Engineer: The target is the IIA component of an N,N'-diacetylchitobiose-specific phosphotransferase system from the Terrabacteria group, and the binder is a nanobody.

Target sequence: MEENMQEKLEEIAMMIIANSGQARSDAFAALQEAKKGNFEDAEKILKEAEESLQTAHESHRELLKMDASGEVTQVSILLCHAQDHLMGSALALDLIREMIVLYQK

Starting nanobody: QLQLVESGGGLVQAGGSMRLSCAASGSISKTLMGWHRQAPGKQRELVAAIVNGVTYYDDSVKGRFTISRDNTKNTVYLQMNSLKVEDTAVYYCARRDVERGPFNRYWGQGTQVTVSS

Computed backbone of the complex, before any changes:
């Protein structure tokens, strides 16, 4: 049975968006625990955020492989949206990690 | 080895409801889980998919079907309401993740759903 490439691209975008969104949501939740002084809980949640972000990056790697093999002929708005989520969530996680350090002082 | 086991299929009257379950042998957190169906003589088609809070539905089932999941039970569900005879098919649970090569999809064995008029 032949793989539906449009379906696969949509599923990759869903994986990127959802896991980037989860990472960002968890990063903000970790920040809120740090603001309350709950640094053990903050660190646990931040680790979960990092794992979700890693999954989003791995899904993005699949997109790059498909592009390198010529399977991505155009960049859809959906793919742009997915990449925006990934980059924004990566930046948010980096900034929140530094903010949590500031609260521990 | 990842295993996906569907349950809940059977015979139902048109207009009725049915809930399918798919139990995974491993964590479904961060993975895309989906339901596909294959009617006799047709190609298998994606019906619904979910990854965390992001969902997708085929136009033919929007408003009638709801996909959901329970990460603590590693189970994904498909609630099917207002069933029509054209919903008759074998329904397959599917999973995609990136951990095992090139974004492979893993399939369950399928469960028959038959909608009678």
């Amino acid at each position: 049975m032949e793989e539906n490439m449009q379906e696969k691209l949509e599923e990759i975008a869903m994986m990127i968006i959802a896991n980037s969104g989860q990472a960002r949501s968890d990063a903000f939740a970790a920040l809120q625990e740090a603001k309350k002084g709950n640094f053990e809980d903050a660190e646990k949640i931040l680790k979960e955020a990092e794992e979700s972000l890693q999954t989003a990056h791995e899904s993005h790697r699949e997109l790059l492989k498909m592009d390198a093999s010529g399977e991505v002929t155009q960049v859809s708005i959906l793919l742009c949206h997915a990449q925006d989520h990934l980059m924004g969530s990566a930046l948010a996680l980096d900034l929140i990690r530094e903010m949590i350090v500031l609260y521990q002082k | 080895q990842l295993q996906l086991v569907e349950s809940g299929g059977g015979l139902v009257q048109a207009g009725g409801s049915m809930r399918l379950s798919c139990a995974a042998s491993g964590s479904i957190s961060k993975t895309l889980m989906g339901w596909h169906r294959q009617a006799p003589g047709k190609q298998r088609e994606l019906v619904a998919a979910i990854v965390n809070g992001v969902t997708y539905y085929d136009d033919s089932v929007k408003g009638r079907f709801t996909i959901s999941r329970d990460n603590t039970k590693n189970t994904v569900y498909l609630q099917m309401n207002s069933l029509k005879v054209e919903d008759t098919a074998v329904y397959y649970c599917a999973r995609r993740d990136v951990e095992r090569g090139p974004f492979n999809r893993y399939w369950g064995q399928g469960t028959q759903v038959t909608v009678s008029s």

Where does the nanobody sit?

Analyst: On a mostly helical surface, where target Met14, Met15 and Ala18 form a hydrophobic patch flanked by glutamates. Binder Leu32 in CDR1 and several CDR2 residues cover the patch, while CDR3 reaches the charged surroundings. Numbering is sequential along each chain, with no antibody scheme. Every structure and outcome here is a computed prediction, with no binding measurement behind it.

Engineer: The first trial is Leu32Asn/Tyr56Asn. Is predicted binding weaker or stronger?

Analyst: Much weaker, so the starting design remains the incumbent. Binder Leu32 rests against target Glu11, Met14 and Met15, and binder Tyr56 also covers that Met14. The variant has no reliable pose. Small polar amides probably cover the methionines poorly, though either edit could be responsible.

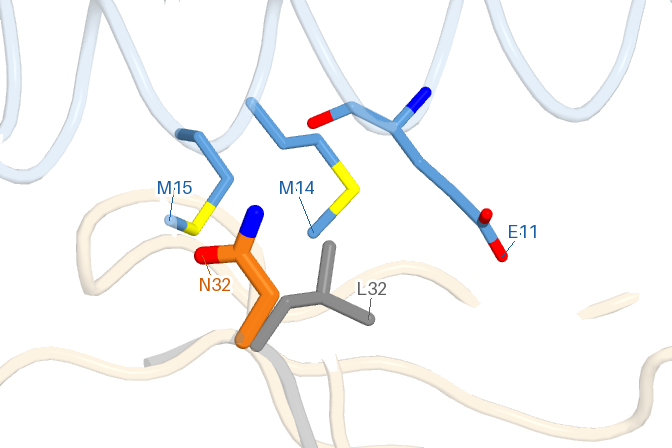
Leu32Asn is overlaid on the earlier pose, with the old side chain gray, the new one orange, and target Glu11, Met14 and Met15 blue. Only one of the repeated predictions is pictured each time, with dashes for its possible hydrogen bonds; some don't hold up in repeat predictions, and the text doesn't count them.

Engineer: Would Thr31Phe/Leu32Arg tighten or loosen the grip?

Analyst: Loosen it greatly, by prediction. Binder Thr31 only grazes target Met15, whereas binder Leu32 sits on the patch, and the variant cannot be placed with confidence. Arginine could in principle pair with target Glu11, but burying its charge beside the methionines may cost more. The phenylalanine's role is unresolved.

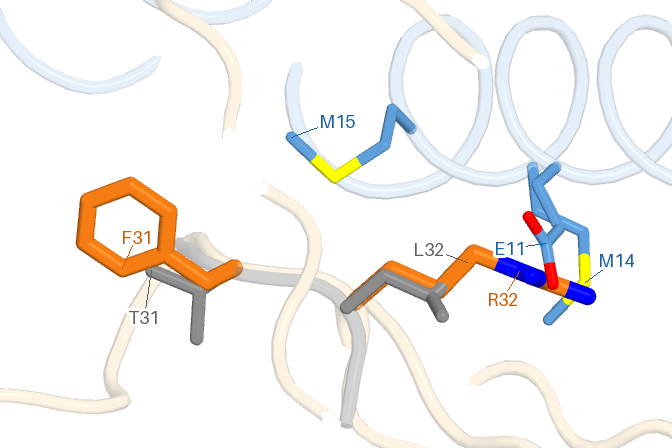
Thr31Phe/Leu32Arg is overlaid on the earlier pose beside target Glu11, Met14 and Met15.

Engineer: Is Val51Trp/Tyr56Glu better, worse or the same as the incumbent?

Analyst: Far worse in predicted binding, with no dependable pose. Binder Val51 fits against target Met14, Met15 and Ala18, where tryptophan may be too bulky. The other edit replaces a ring lying on target Met14 with a negative charge, which this acidic surface may repel.

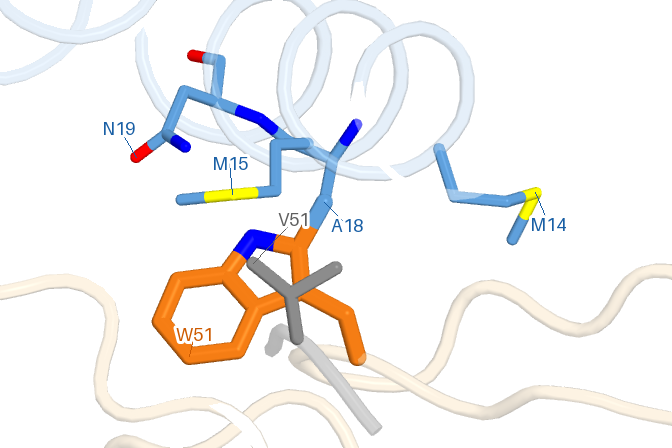
Val51Trp is shown with target Met14, Met15, Ala18 and Asn19.

Engineer: Weaker or stronger with Leu32Asp/Gly101His?

Analyst: Predicted to be much weaker, and its placement is uncertain. Binder Gly101 has no steady contact to lose, so suspicion falls on the aspartate, which would put an acid against target Glu11 and the methionines. Replacing glycine could also distort CDR3.

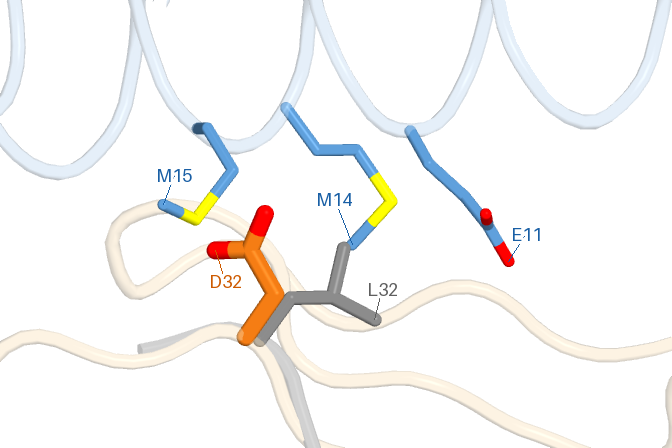
Leu32Asp is overlaid on the earlier pose beside target Glu11, Met14 and Met15.

Engineer: Does Val51Tyr/Arg96Leu tighten or loosen the hold?

Analyst: It loosens the modelled hold, and the nanobody sits differently. In the incumbent, Arg96 forms salt bridges with target Glu3 and Glu11, despite lying near the like charge of target Lys8. Its leucine replacement meets target Ala18, while binder Tyr51 leaves the patch for target Leu78. Lost charge pairing and added bulk could each drive the move.

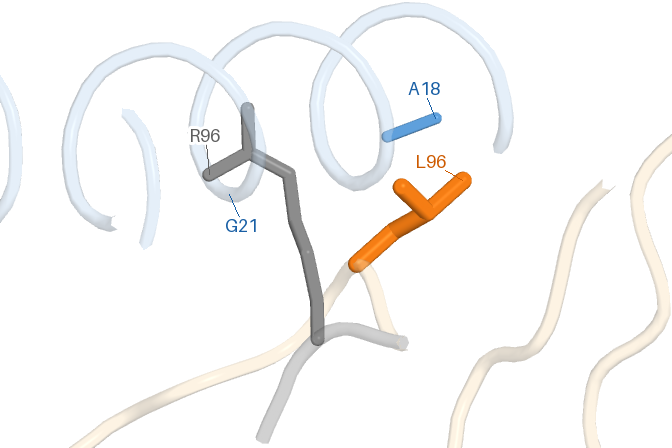
Arg96Leu is shown near target Ala18 and Gly21, with the old binder overlaid on the new pose.

Engineer: Is Phe103Leu/Asn104Asp better, worse or the same?

Analyst: Worse, by prediction. Binder Phe103 spans target Lys8, Glu11, Ile12, Met15 and Glu62, while binder Asn104 makes no lasting contact. The variant lacks a trustworthy pose, so a smaller packing surface and an unwelcome negative charge both remain possible causes.

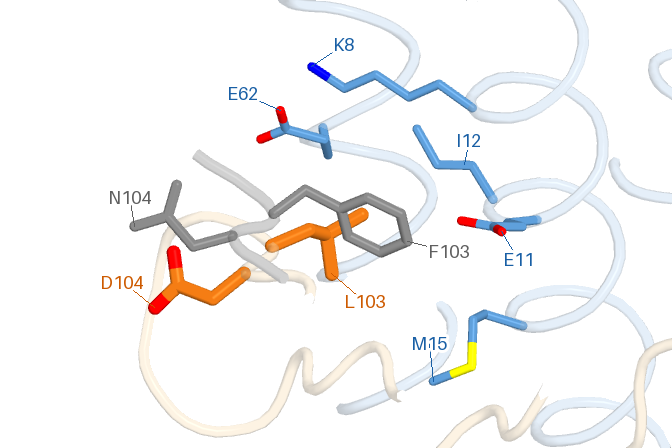
Phe103Leu/Asn104Asp is shown with target Lys8, Glu11, Ile12, Met15 and Glu62.

Engineer: Weaker or stronger with Val51Ala/Tyr56Arg?

Analyst: Much stronger in the prediction, and it becomes the incumbent. Binder Arg56 keeps the tyrosine's contact with target Met14 and adds a salt bridge to target Glu10. Arginine seems suited to this border, with a hydrocarbon stem for the methionine and a charged tip for the acid. Binder Ala51 only brushes the patch that valine pressed against, perhaps easing crowding. Elsewhere, binder Arg96 gains target Met15, binder Leu46 leaves target Glu7, and binder Phe103 leaves target Lys8 and Glu11. Neither edit can take sole credit.

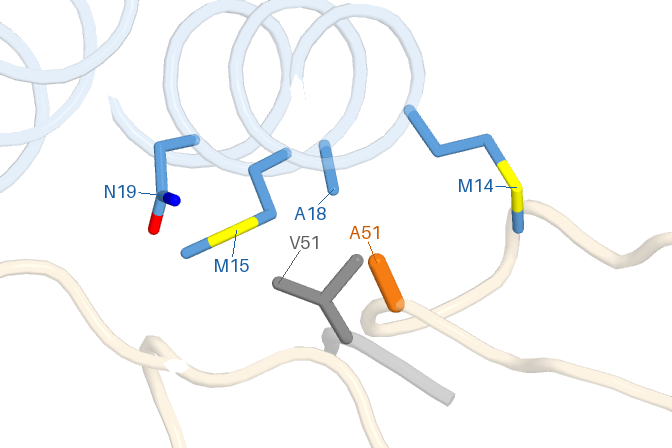
Val51Ala is shown with target Met14, Met15, Ala18 and Asn19.

Engineer: On that incumbent, would Ile50Thr/Val54Thr tighten or loosen the grip?

Analyst: Loosen it sharply, as computed, leaving no convincing pose. Binder Val54 lies against target Met14, Ile17 and Ala18, and threonine would bring a hydroxyl into that nonpolar contact. Binder Ile50 hardly reaches target Met14, but it may support the shape of CDR2.

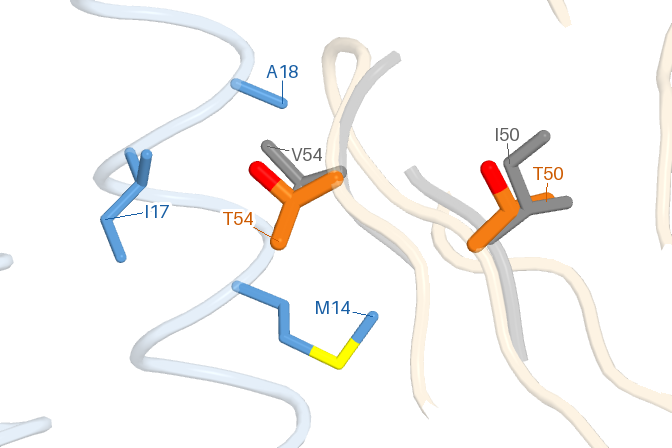
Ile50Thr/Val54Thr is overlaid on the earlier pose beside target Met14, Ile17 and Ala18.

Engineer: Is Leu32Ile/Thr55Tyr better, worse or the same?

Analyst: Predicted binding is far worse. Binder Ile32 keeps target Glu11 and Met15 but loses Met14, which binder residue 55 only skims before and after. Binder Phe103 shifts from target Glu62 to Lys8 and Glu11, binder Leu46 regains target Glu7, and binder Arg96 loses target Met15. Leucine's shape may matter as well as its hydrophobicity, although the tyrosine could contribute.

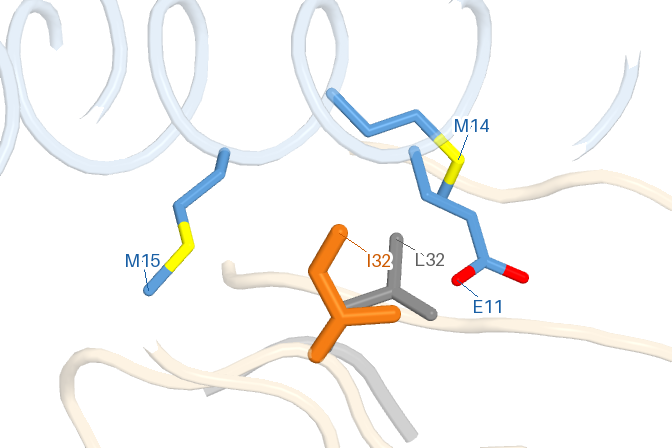
Leu32Ile is shown with target Glu11, Met14 and Met15.

Engineer: Weaker or stronger with Pro102Lys/Phe103Leu?

Analyst: Stronger, by prediction, so both edits join the incumbent. Binder Phe103 now lies on target Ser59 and Glu62, and the leucine instead meets target Lys8, Ile12 and Glu62. Binder Pro102's backbone hydrogen bond to target Lys8 goes, and the lysine only grazes target Glu62, but binder Gly101 gains a backbone hydrogen bond to target Lys65. Binder Arg96 escapes the nearby charge of target Lys8, while binder Arg105 gives up salt bridges to target Glu3 and Glu7.

The benefit plausibly comes from CDR3 resettling as a whole. Phe103Leu also appears in the earlier losing pair with Asn104Asp, so its partner or the background seems to matter.

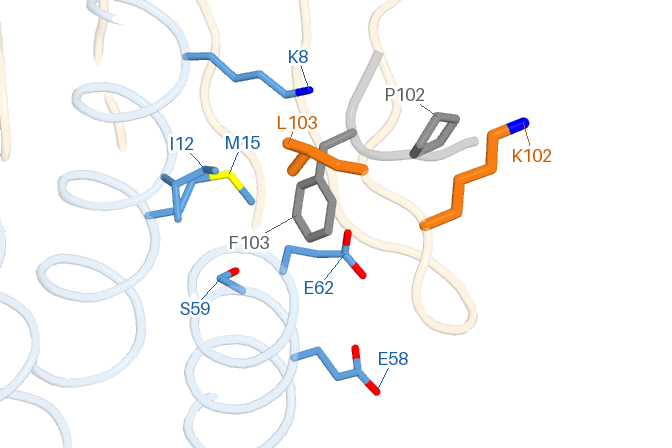
Pro102Lys/Phe103Leu is shown with target Lys8, Ile12, Ser59 and Glu62.

Engineer: Would Lys30Tyr/Asn52Ser tighten or loosen the hold?

Analyst: Loosen it, in the model. Binder Tyr30 retains the lysine's backbone hydrogen bond to target Asn19 and its packing against target Glu51, Ser52 and Thr55, adding a hydrogen bond to that glutamate. Binder Ser52 rests on target Ala18 and hydrogen bonds to target Gln22, both scarcely touched by the asparagine. These added contacts do not explain the decline, though losing a positive charge near acids might.

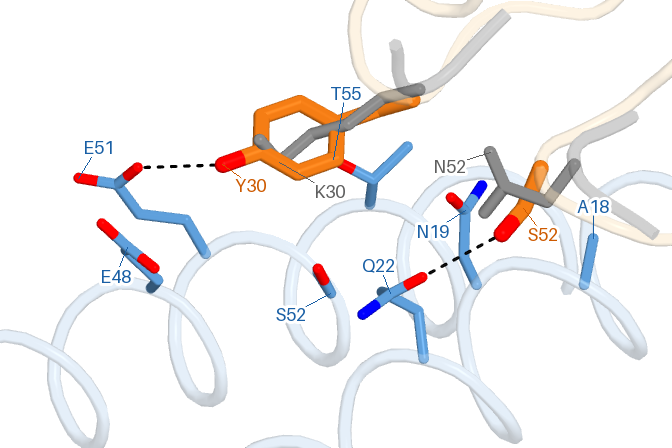
Lys30Tyr/Asn52Ser is shown with target Ala18, Asn19, Gln22, Glu51, Ser52 and Thr55.

Engineer: Is Leu103Val/Arg105Leu better, worse or the same?

Analyst: About the same in predicted binding, so the incumbent stays. Binder Val103 keeps target Ile12 and Glu62 but loses Lys8. Binder residue 105 trades its salt bridge with target Glu11 for packing against target Glu3, and binder Val98 loses target Ser59. In possible compensation, binder Arg96 leans on target Lys8, and binder Arg100 gains a backbone hydrogen bond to target Glu58.

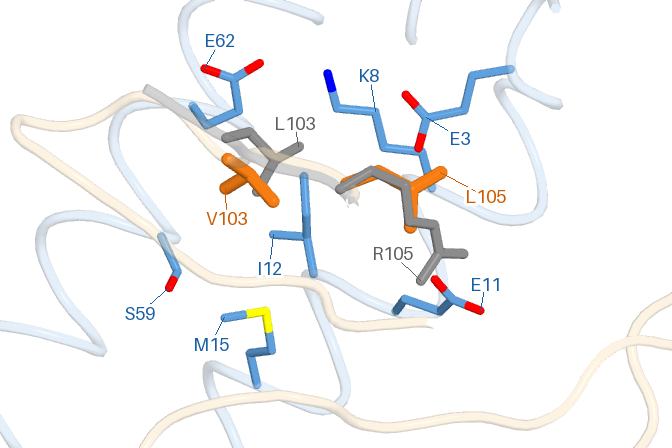
Leu103Val/Arg105Leu is shown with target Glu3, Lys8, Glu11, Ile12 and Glu62.

Engineer: Weaker or stronger with Lys30Arg/Lys102Thr?

Analyst: Neither, by prediction, and the edits are not kept. Binder Arg30 preserves the lysine's contacts and adds others, including salt bridges to target Glu48 and Glu51 and a hydrogen bond to target Ser52. Binder Thr102 loses only a faint touch on target Glu62. The extra bonds bring no evident gain, perhaps because water competes for them or the other edit offsets them.

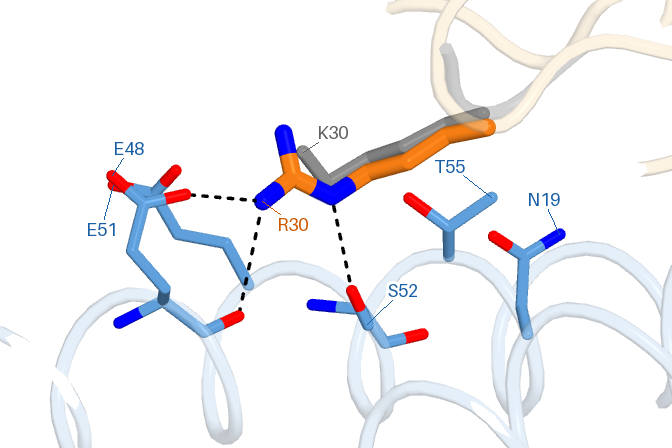
Lys30Arg is shown with target Asn19, Glu48, Glu51, Ser52 and Thr55.

Engineer: Does Arg56Tyr/Lys102Pro tighten or loosen the grip?

Analyst: It greatly loosens the predicted grip. Both edits restore starting residues. Binder Tyr56 still covers target Met14 but cannot form the salt bridge to target Glu10. Binder Pro102 skims target Glu62 as lysine does, yet binder Gly101 loses its bond to target Lys65, and binder Arg96 again lies near the charge of target Lys8. Either reversal could matter, but the binder's Ala51 and Leu103 are evidently not enough to match the incumbent.

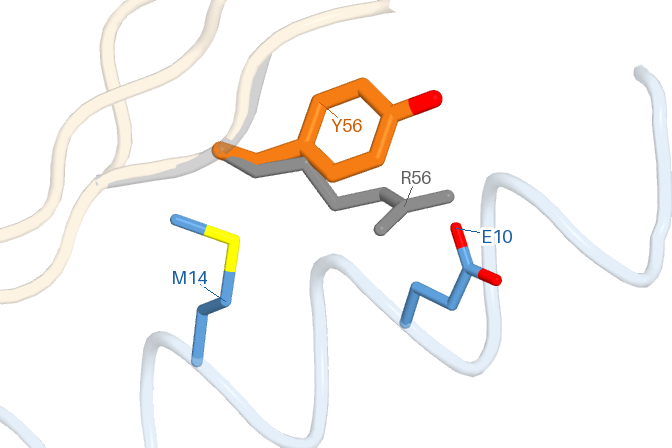
Arg56Tyr is shown with target Glu10 and Met14.

Engineer: Is Ile50Leu/Arg105Gln better, worse or the same?

Analyst: Worse, as computed. Binder residue 50 stays at the fringe of target Met14. Binder Gln105 loses the salt bridge and only brushes target Glu3 and Glu11, while binder Asn52 gains a hydrogen bond to target Gln22. The lost bridge is an incomplete explanation, since the Arg105Leu variant holds level without it. Glutamine may lack leucine's compensating packing, or Ile50Leu may disturb CDR2.

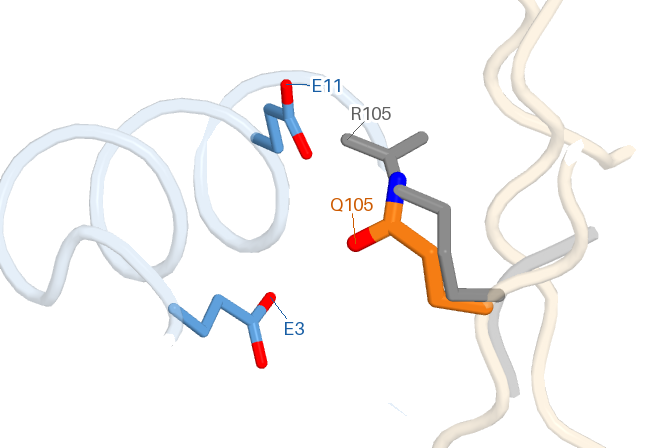
Arg105Gln is shown with target Glu3 and Glu11.

Engineer: Weaker or stronger with Ala51Arg/Lys102Arg?

Analyst: Much weaker in the prediction, with a changed pose. Binder Arg51 presses on target Met14, where alanine lightly touches target Met14 and Ala18. The faint contact of binder residue 102 moves from target Glu62 to Met15. As with tryptophan and tyrosine, there is probably too little room at binder position 51, though each comes with another edit.

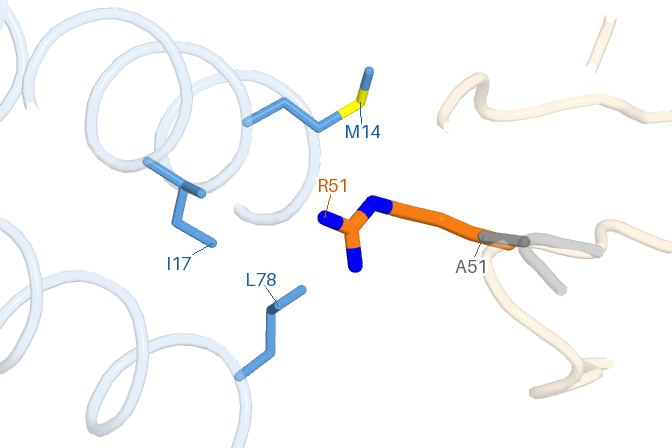
Ala51Arg is shown with target Met14, Ile17 and Leu78, with the old binder overlaid on the new pose.

Engineer: Which design is best overall?

Analyst: The one carrying Val51Ala/Tyr56Arg/Pro102Lys/Phe103Leu. It is predicted to bind far better than the start, and its modelled interface is confident.

Final nanobody: QLQLVESGGGLVQAGGSMRLSCAASGSISKTLMGWHRQAPGKQRELVAAIANGVTRYDDSVKGRFTISRDNTKNTVYLQMNSLKVEDTAVYYCARRDVERGKLNRYWGQGTQVTVSS

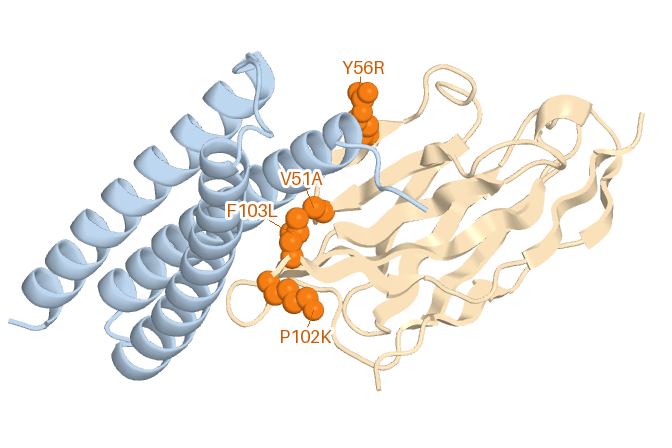
The whole final complex shows the target in pale blue, the binder in pale orange, and side chains differing from the start as orange spheres.

Engineer: What does this target want from a binder?

Analyst: The predictions favor close-fitting nonpolar cover over target Met14, Met15 and Ala18, bordered by positive charges. Because the edits come in pairs, preferences at single positions are inferences. On the binder, Leu32, Ala49 and Val54 supply the cover, with a small residue at 51. Binder Arg56 links target Met14 and Glu10, and binder Arg96 pairs with target Glu3 and Glu11.

Further along CDR3, the favored arrangement combines Lys102 with a compact hydrophobic residue at 103 against target Ile12 and Glu62. Binder Val98 rests on target Glu58 and Ser59, and the backbone of binder Gly101 reaches target Lys65. Binder position 30 appears to accept lysine or arginine, and the salt bridge from binder Arg105 looks replaceable when other contacts compensate.

The predictions argue against polar or charged residues at binder position 32, and even isoleucine is suspect there. They also discourage bulk at 51, threonines at 50 and 54 together, and new acids facing this glutamate-rich surface. Extra hydrogen bonds at the rim are no guarantee of better predicted binding.